Engineer: This site on the PIN family toxin from Prosthecomicrobium hirschii mixes nonpolar side chains and exposed backbone with histidines, a glutamine and several arginines. How does a minibinder cover the greasy parts while satisfying the polar ones?

Target: MIDPFLIDECLYPGLVGVANARGHHATHVVHRGLQGRRDEHLMPFILQGNFIFVTSNTRDFLRLYAREAIHPGLILFLPGNLDRDLQAEFFAIALDTVEAMDDLINKVVEVRSDRSVTIRTLSKG

Starting binder, our first baseline: NYLDLLTEEEKEMMEKLFDAIDEGDVEKAKKILKKNLEAYLLYLMAFFENWGMSKEEIEKHVEISFKYLKEQGVIDEKKFEKLKKKAKEILEKN

Structure prediction before any mutation:
């Protein structure tokens, strides 16, 4: 079973439904009462909960994830101004990719504006 | 705009709540939240409305948030049901 998804505050909370409809567990930062928490303080919650994190805040989270020896995985929507319908489309593309993987441990899945996907390894060392 | 239903005191308390969350001060955030649940309800309703959610969607997503607070022991079942009823009343009037 794929680890649960945590959807960042900057993304549409309805993405939880996109994941749930495909048989995945998901939650949102606002559903968990974590809205406004600094990114570095969100990391312990992400790691302790074994969440695959979903965000469009690429630079900040790439920096934070590069400091982790092991993490459950990161999904990035590279365009920063997607409306909620485009976010659902991008998340569905990410889920297509994730469903074909064994796990996302130490992986970053990037969905680009042209809908192409890059999978790369990112961790401390 | 559901934020317009907050008093100035409630707005100030929500600012303090989010400052505590920003700082990672879990115990301070819980104390403020327990004393300001209806203000927090209005904040959540505004947040979900800004995403273009319908009244039915707002009610559902607010319930998800308070169900989590119940699971975490911040509110009990009685308070959870009271907040669900309050959310429905606010949505019907606004």
């Amino acid at each position: 079973m794929i680890d649960p998804f945590l959807i960042d505050e900057c993304l549409y909370p309805g993405l939880v439904g996109v994941a749930n409809a495909r048989g995945h567990h998901a939650t949102h930062v606002v559903h968990r009462g974590l809205q406004g928490r600094r990114d570095e303080h969100l990391m312990p919650f992400i790691l302790q909960g074994n969440f695959i994190f979903v965000t469009s805040n690429t630079r900040d989270f790439l920096r934070l994830y590069a400091r982790e020896a092991i993490h459950p995985g990161l999904i990035l929507f590279l365009p920063g101004n997607l409306d909620r319908d485009l976010q659902a489309e991008f998340f569905a593309i990410a889920l297509d990719t994730v469903e074909a993987m064994d796990d996302l441990i130490n992986k970053v899945v990037e969905v680009r504006s042209d809908r192409s996907v890059t999978i790369r390894t990112l961790s401390k060392g | 705009n559901y934020l317009d239903l907050l008093t100035e005191e409630e707005k100030e308390m929500m600012e303090k709540l989010f400052d505590a969350i920003d700082e990672g001060d879990v115990e301070k955030a819980k104390k403020i939240l327990k004393k300001n649940l209806e203000a927090y309800l209005l904040y959540l309703m505004a947040f979900f409305e800004n995403w273009g959610m319908s009244k039915e969607e707002i009610e559902k997503h607010v319930e998800i948030s308070f169900k989590y607070l119940k699971e975490q022991g911040v509110i009990d079942e009685k308070k959870f049901e009271k907040l669900k009823k309050k959310a429905k009343e606010i949505l019907e009037k606004n």

Analyst: We can compare mutants. Every structure and outcome here is computed, with effects judged at the modelled interface rather than measured.

Engineer: Binder Glu23 grazes target His41, and binder Ile64 rests on target His31. Would Glu23→Leu with Ile64→Thr hurt predicted binding?

Analyst: Yes, it's predicted to hurt. Thr64 still meets His31, but Leu23 finds no steady partner. Binder helix 1 shifts its contacts, trading a salt bridge with target Arg38 for one with Arg37. Either replacement could be responsible.

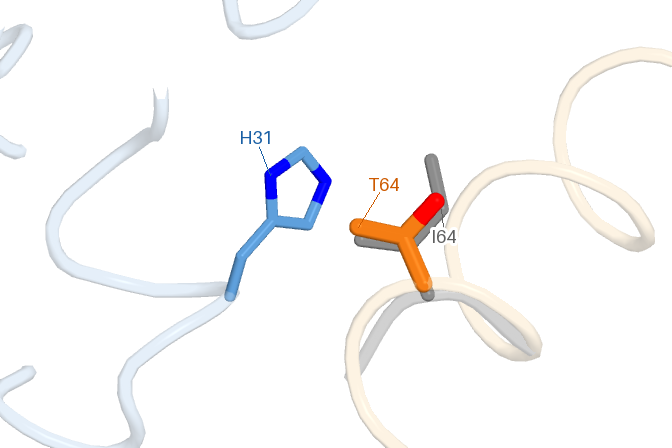
Ile64→Thr beside His31, with the old side chain gray, the new one orange and target residues blue. These views use one predicted model apiece and draw its polar contacts as dashes; a bond that most other predictions lack is treated as absent in the text.

Engineer: Trp51, in helix 3, lies against target Cys10, Leu11, Tyr12, Pro13 and Arg84. Summarise the consequence of Trp51→Gly with Glu23→Asn.

Analyst: Greatly reduced predicted binding, with no reliable placement on the target. Glycine removes a broad ring and tends to loosen helices, a likely cause, although Asn23 may contribute.

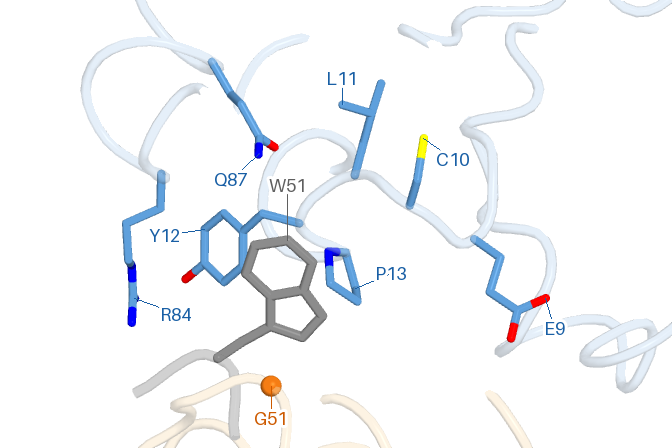
Trp51→Gly near target Tyr12, Pro13 and Arg84.

Engineer: Leu44 skims target Val30 and Gln35, while Ser65 skims Val30 and His31. Are Leu44→Tyr and Ser65→Asn likely to make the binder stickier?

Analyst: No, it's expected to be much less sticky. Tyr44 hydrogen-bonds to Gln35 and the Val30 backbone, and Asn65 to His31. However, binder Tyr40 loses its bond to Gln35, and binder Phe47 leaves target Pro13. The larger side chains may displace useful neighbours.

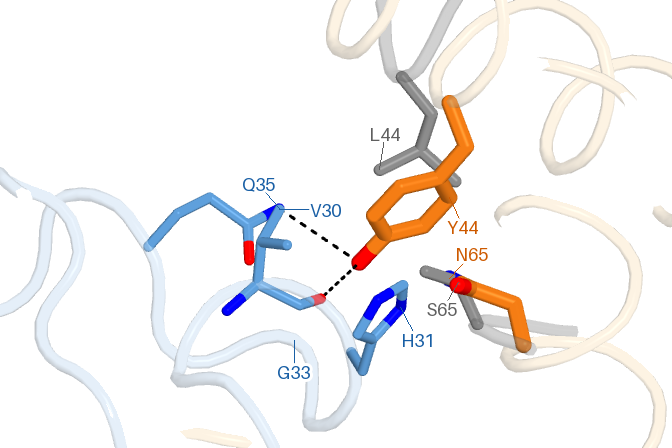
Leu44→Tyr and Ser65→Asn near target Val30, His31 and Gln35.

Engineer: Phe47 covers target Pro13, His28 and Val30. Is Phe47→Asn, with Leu44→Glu nearby, predicted to be the better binder?

Analyst: No, predicted far worse, and its pose is uncertain. Polar groups probably pay to shed water here while covering little nonpolar surface.

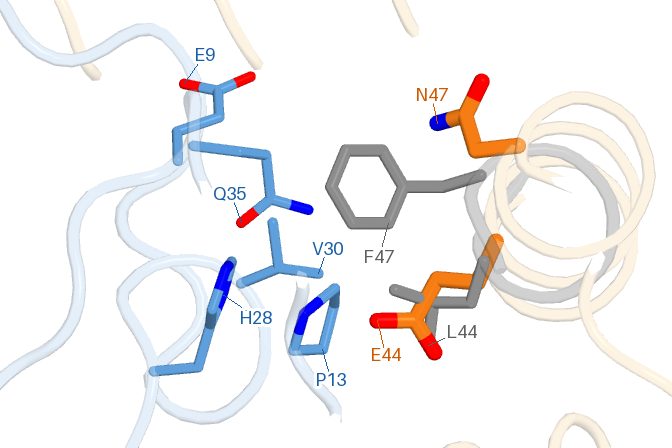
Phe47→Asn and Leu44→Glu, overlaid on the baseline pose, near target Pro13, His28 and Val30.

Engineer: Take Trp51→Tyr, at the ring spanning target Cys10 to Pro13 and Arg84, plus Tyr68→Phe, against target Arg32. Is weaker binding predicted?

Analyst: Yes, much weaker binding is predicted. Phe68 keeps Arg32. Tyr51 hydrogen-bonds to the target Glu9 backbone but gives up Cys10, Leu11 and Arg84, while binder Phe47 slips off Pro13 and His28. A single ring may be too small here.

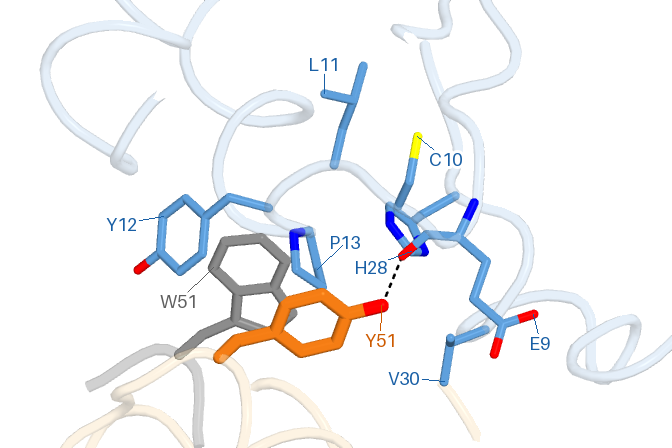
Trp51→Tyr near target Glu9, Tyr12 and Pro13.

Engineer: Glu15, in helix 1, and Val62, in helix 4, have no steady target contact. After Glu15→Asp and Val62→Ala, is the binder expected to attach better?

Analyst: Yes, it's predicted to attach better, and this becomes the baseline. Neither new residue engages the target, so contacts don't explain the gain.

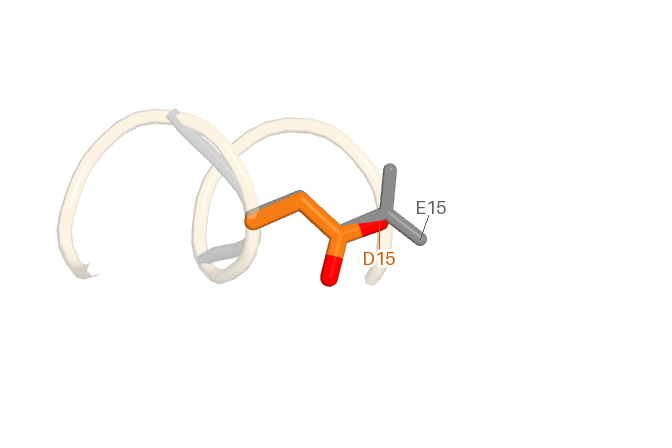
Glu15→Asp, with no target residue close enough to show.

Engineer: Phe18 leans on target Gln35, which Leu44 brushes along with Val30. Would Phe18→Trp with Leu44→Ile hurt?

Analyst: No, likely no real effect, so the baseline stays. Trp18 keeps Gln35 and Ile44 settles against Val30. Both preserve the original chemical character, which may explain the tolerance.

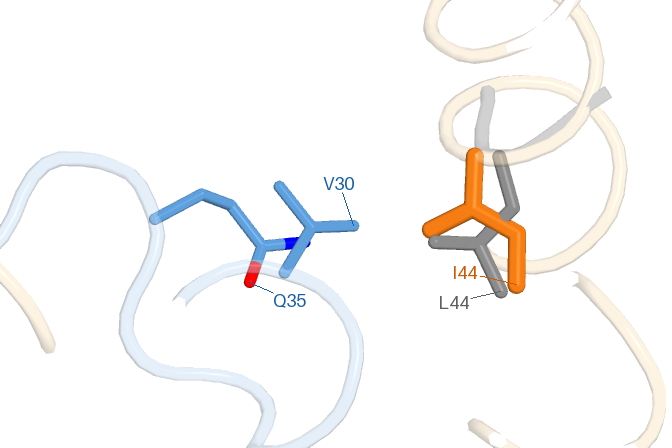
Leu44→Ile beside target Val30 and Gln35.

Engineer: Phe48 sits against target Pro13, Val30 and His31, and Ile64 also meets His31. What follows from Phe48→Ser with Ile64→Leu?

Analyst: Sharply reduced predicted binding, without a dependable pose. Serine probably leaves a gap where the ring was, though leucine's different branching could also matter.

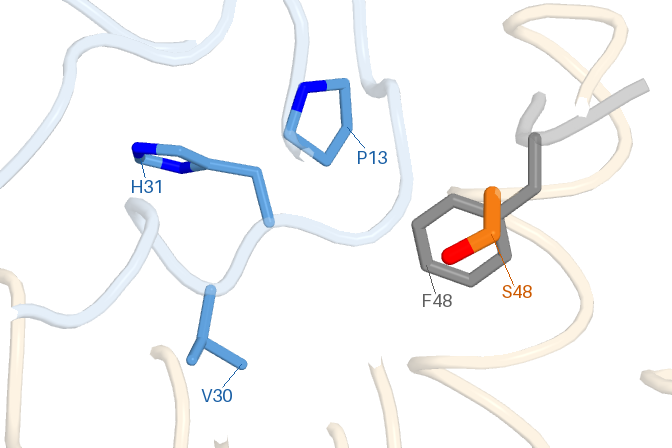
Phe48→Ser near target Pro13, Val30 and His31.

Engineer: Next come Phe47→Tyr, over target Pro13, His28 and Val30, and Lys79→Glu, in helix 5 without a steady target partner. Likely stickier?

Analyst: Yes, it's expected to be stickier, and both join the baseline. Tyr47 retains the packing, and its hydroxyl reaches the backbone of target Glu9. Adding a bond without sacrificing the ring plausibly helps, but Glu79, still out of contact, may share the credit.

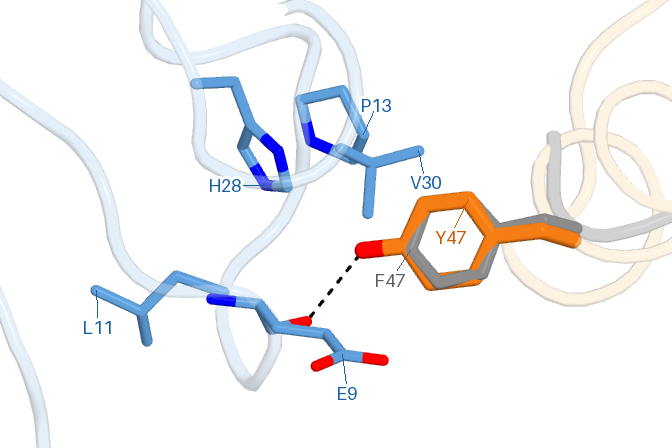
Phe47→Tyr among target Glu9, Pro13, His28 and Val30.

Engineer: His61 touches target Pro13 and hydrogen-bonds to His31, while Glu23 grazes His41. Is His61→Lys with Glu23→Pro predicted to be better?

Analyst: No, predicted far worse, with no trustworthy pose. Proline may disrupt helix 1, and flexible, charged lysine may substitute poorly for a compact ring.

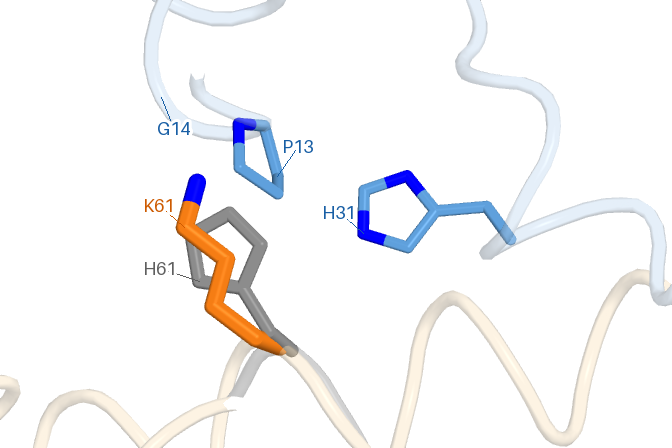
His61→Lys, overlaid on the baseline pose, near target Pro13, Gly14 and His31.

Engineer: Ile21 lies along target Arg37, and Phe48 covers Pro13, Val30 and His31. Is weaker binding expected from Ile21→Tyr with Phe48→Tyr?

Analyst: No, comparable binding is expected, and the baseline stays. Both tyrosines keep the old contacts, and their hydroxyls find no new target partner.

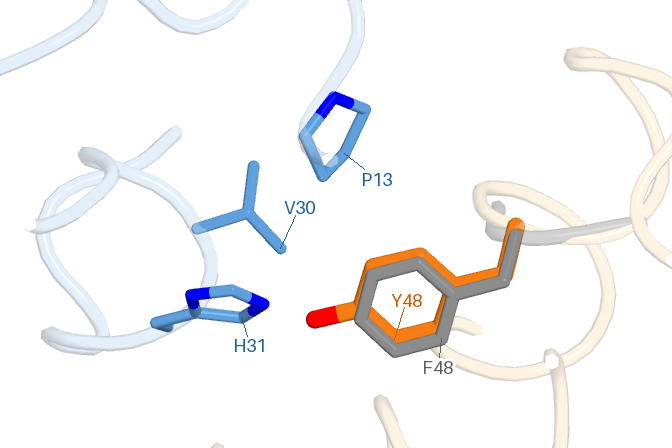
Phe48→Tyr beside target Pro13, Val30 and His31.

Engineer: Asp22 now rests against target Arg38, while Val26, in helix 2, has no steady contact. Do Asp22→Ala and Val26→Asp improve modelled attachment?

Analyst: Yes, the prediction improves, and both are carried forward. Ala22 makes a backbone-to-backbone hydrogen bond with Arg38. Asp26 forms a salt bridge with target Arg37, to which binder Ile21 gains a backbone bond. The relocated negative charge may suit this basic loop better.

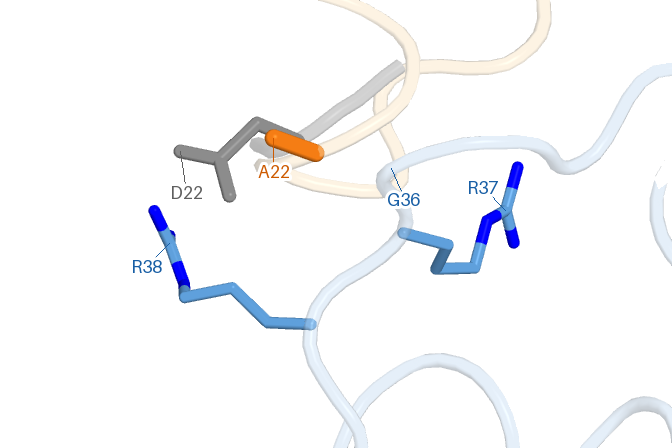
Asp22→Ala beside target Gly36, Arg37 and Arg38.

Engineer: Would Asp26→Val, at that Arg37 bridge, hurt when paired with His61→Asn, against target Pro13 and His31?

Analyst: Yes, it's predicted to hurt. Asn61 keeps the His31 hydrogen bond but loses Pro13. Val26 has no steady partner, and binder Ile21 leaves target Leu34 and Arg37, although binder Asp19 picks up an Arg37 bridge. This fits a role for Asp26 without isolating it.

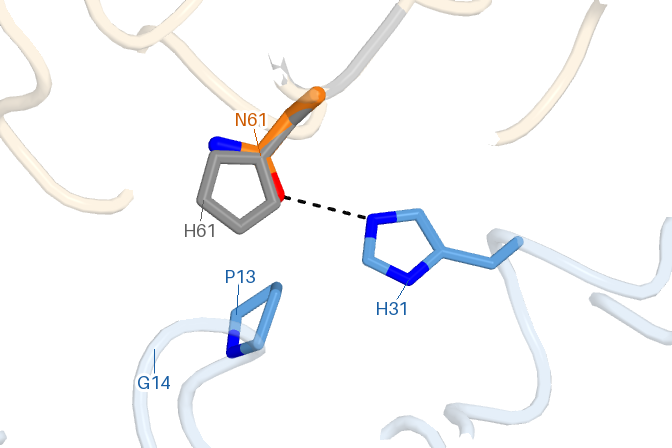
His61→Asn near target Pro13, Gly14 and His31.

Engineer: Trp51 now also reaches target Gln87, and the loop residue Gly52 makes a backbone bond to Arg84. Summarise the effect of Trp51→Tyr with Gly52→Glu.

Analyst: Reduced predicted binding. Glu52 keeps that bond. Tyr51 again covers less and bonds to the target Glu9 backbone, while binder Tyr47 loses both that bond and Pro13. The tyrosines may compete, and both Tyr51 mutants point toward keeping tryptophan.

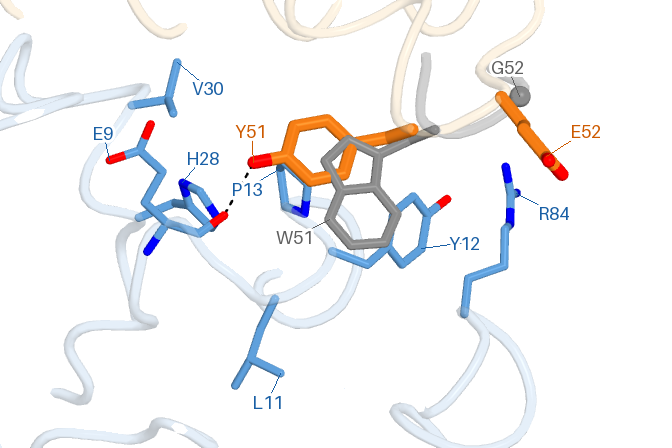
Trp51→Tyr and Gly52→Glu near target Glu9, Tyr12, Pro13 and Arg84.

Engineer: Phe18 meets target Gln35, and Ser65 only skims Val30 and His31. Is Phe18→Tyr with Ser65→Arg likely to be stickier?

Analyst: No, it's expected to be less sticky. Tyr18 keeps Gln35, and Arg65 lies against target His31 and Gly33, but binder Tyr40 loses Gln35. That bond also vanished in the Asn65 mutant, hinting that larger residues here disturb it.

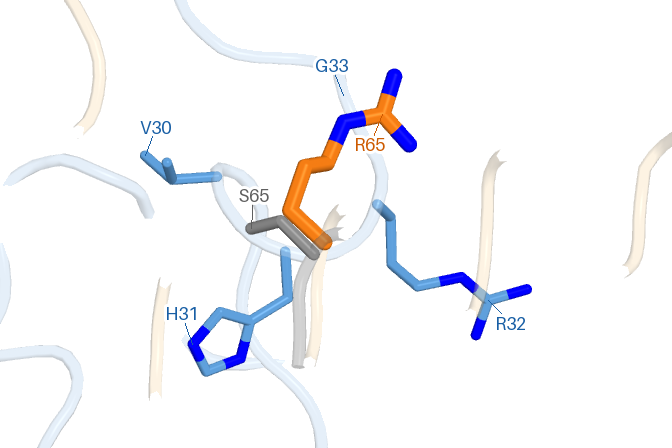
Ser65→Arg near target Val30, His31, Arg32 and Gly33.

Engineer: Ile21 contacts target Leu34 and Arg37, while Tyr47 spans Glu9, Pro13, His28 and Val30. Is Ile21→Ser with Tyr47→Asp predicted to be better?

Analyst: No, predicted worse. Ser21 retains only the backbone bond to Arg37, Asp47 merely grazes Val30, and binder Trp51 loses target Arg84 and Gln87. Lost nonpolar coverage is the likely cost.

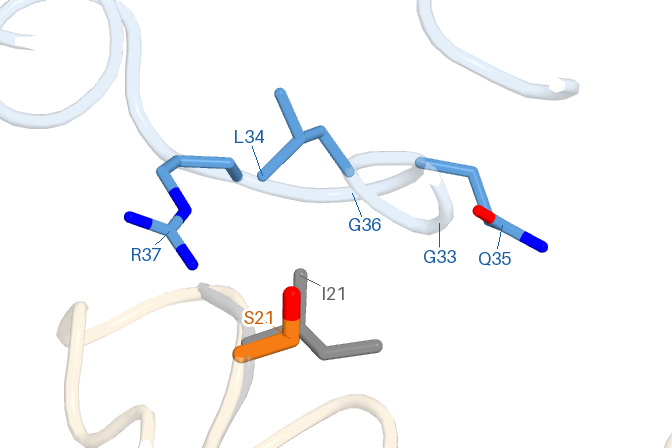
Ile21→Ser beside target Leu34, Gln35 and Arg37.

Engineer: Consider Phe48→Trp, against target Pro13, Val30 and His31, with Glu57→Gln, which lightly touches Tyr12 and Arg84. Is weaker binding predicted?

Analyst: Yes, far weaker binding is predicted. Trp48 keeps the same partners and Gln57 grazes only Tyr12. Binder Ile21 loses its backbone bond to target Arg37, and binder Trp51 loses Gln87. Crowding or lost attraction to Arg84 may contribute, but these modest changes don't explain so large a drop.

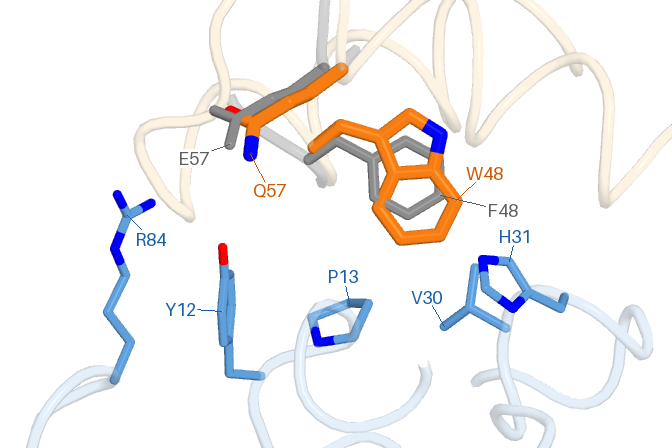
Phe48→Trp and Glu57→Gln near target Tyr12, Pro13, Val30, His31 and Arg84.

Engineer: Which design comes out best?

Analyst: The one carrying Glu15→Asp, Asp22→Ala, Val26→Asp, Phe47→Tyr, Val62→Ala and Lys79→Glu. It is predicted to bind far better than the start, with a confidently modelled interface.

Final binder: NYLDLLTEEEKEMMDKLFDAIAEGDDEKAKKILKKNLEAYLLYLMAYFENWGMSKEEIEKHAEISFKYLKEQGVIDEKEFEKLKKKAKEILEKN

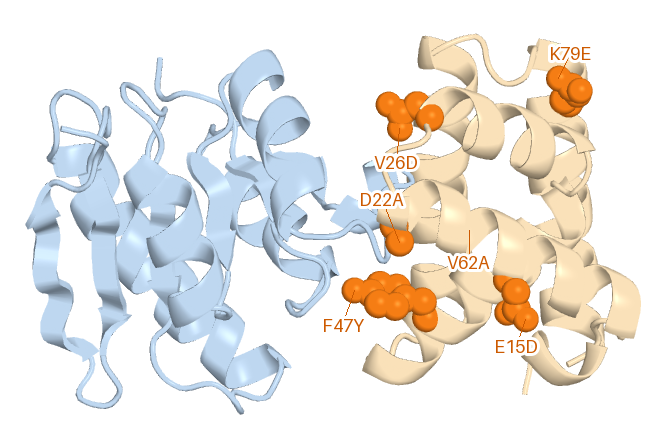
The final complex, target pale blue and binder pale orange, with side chains that differ from the start as orange spheres.

Engineer: So what does this target want?

Analyst: Replacements came in pairs, so individual preferences are inferences. The predictions favor binder aromatics around target Pro13 and Val30: tyrosine at 47 to reach the Glu9 backbone, phenylalanine or tyrosine at 48, and tryptophan at 51. Binder His61 and Ile64 cover target His31, and binder Tyr40 hydrogen-bonds to Gln35.

Along the target's Arg37 and Arg38 loop, they favor a sizeable hydrophobic residue at binder position 21, alanine at 22 and aspartate at 26. They favor leucine or isoleucine at 44 and a small residue at 65.

They argue against small or polar substitutes for the central rings, tryptophan at 48, proline in helix 1, and new hydrogen bonds that come at the expense of existing packing.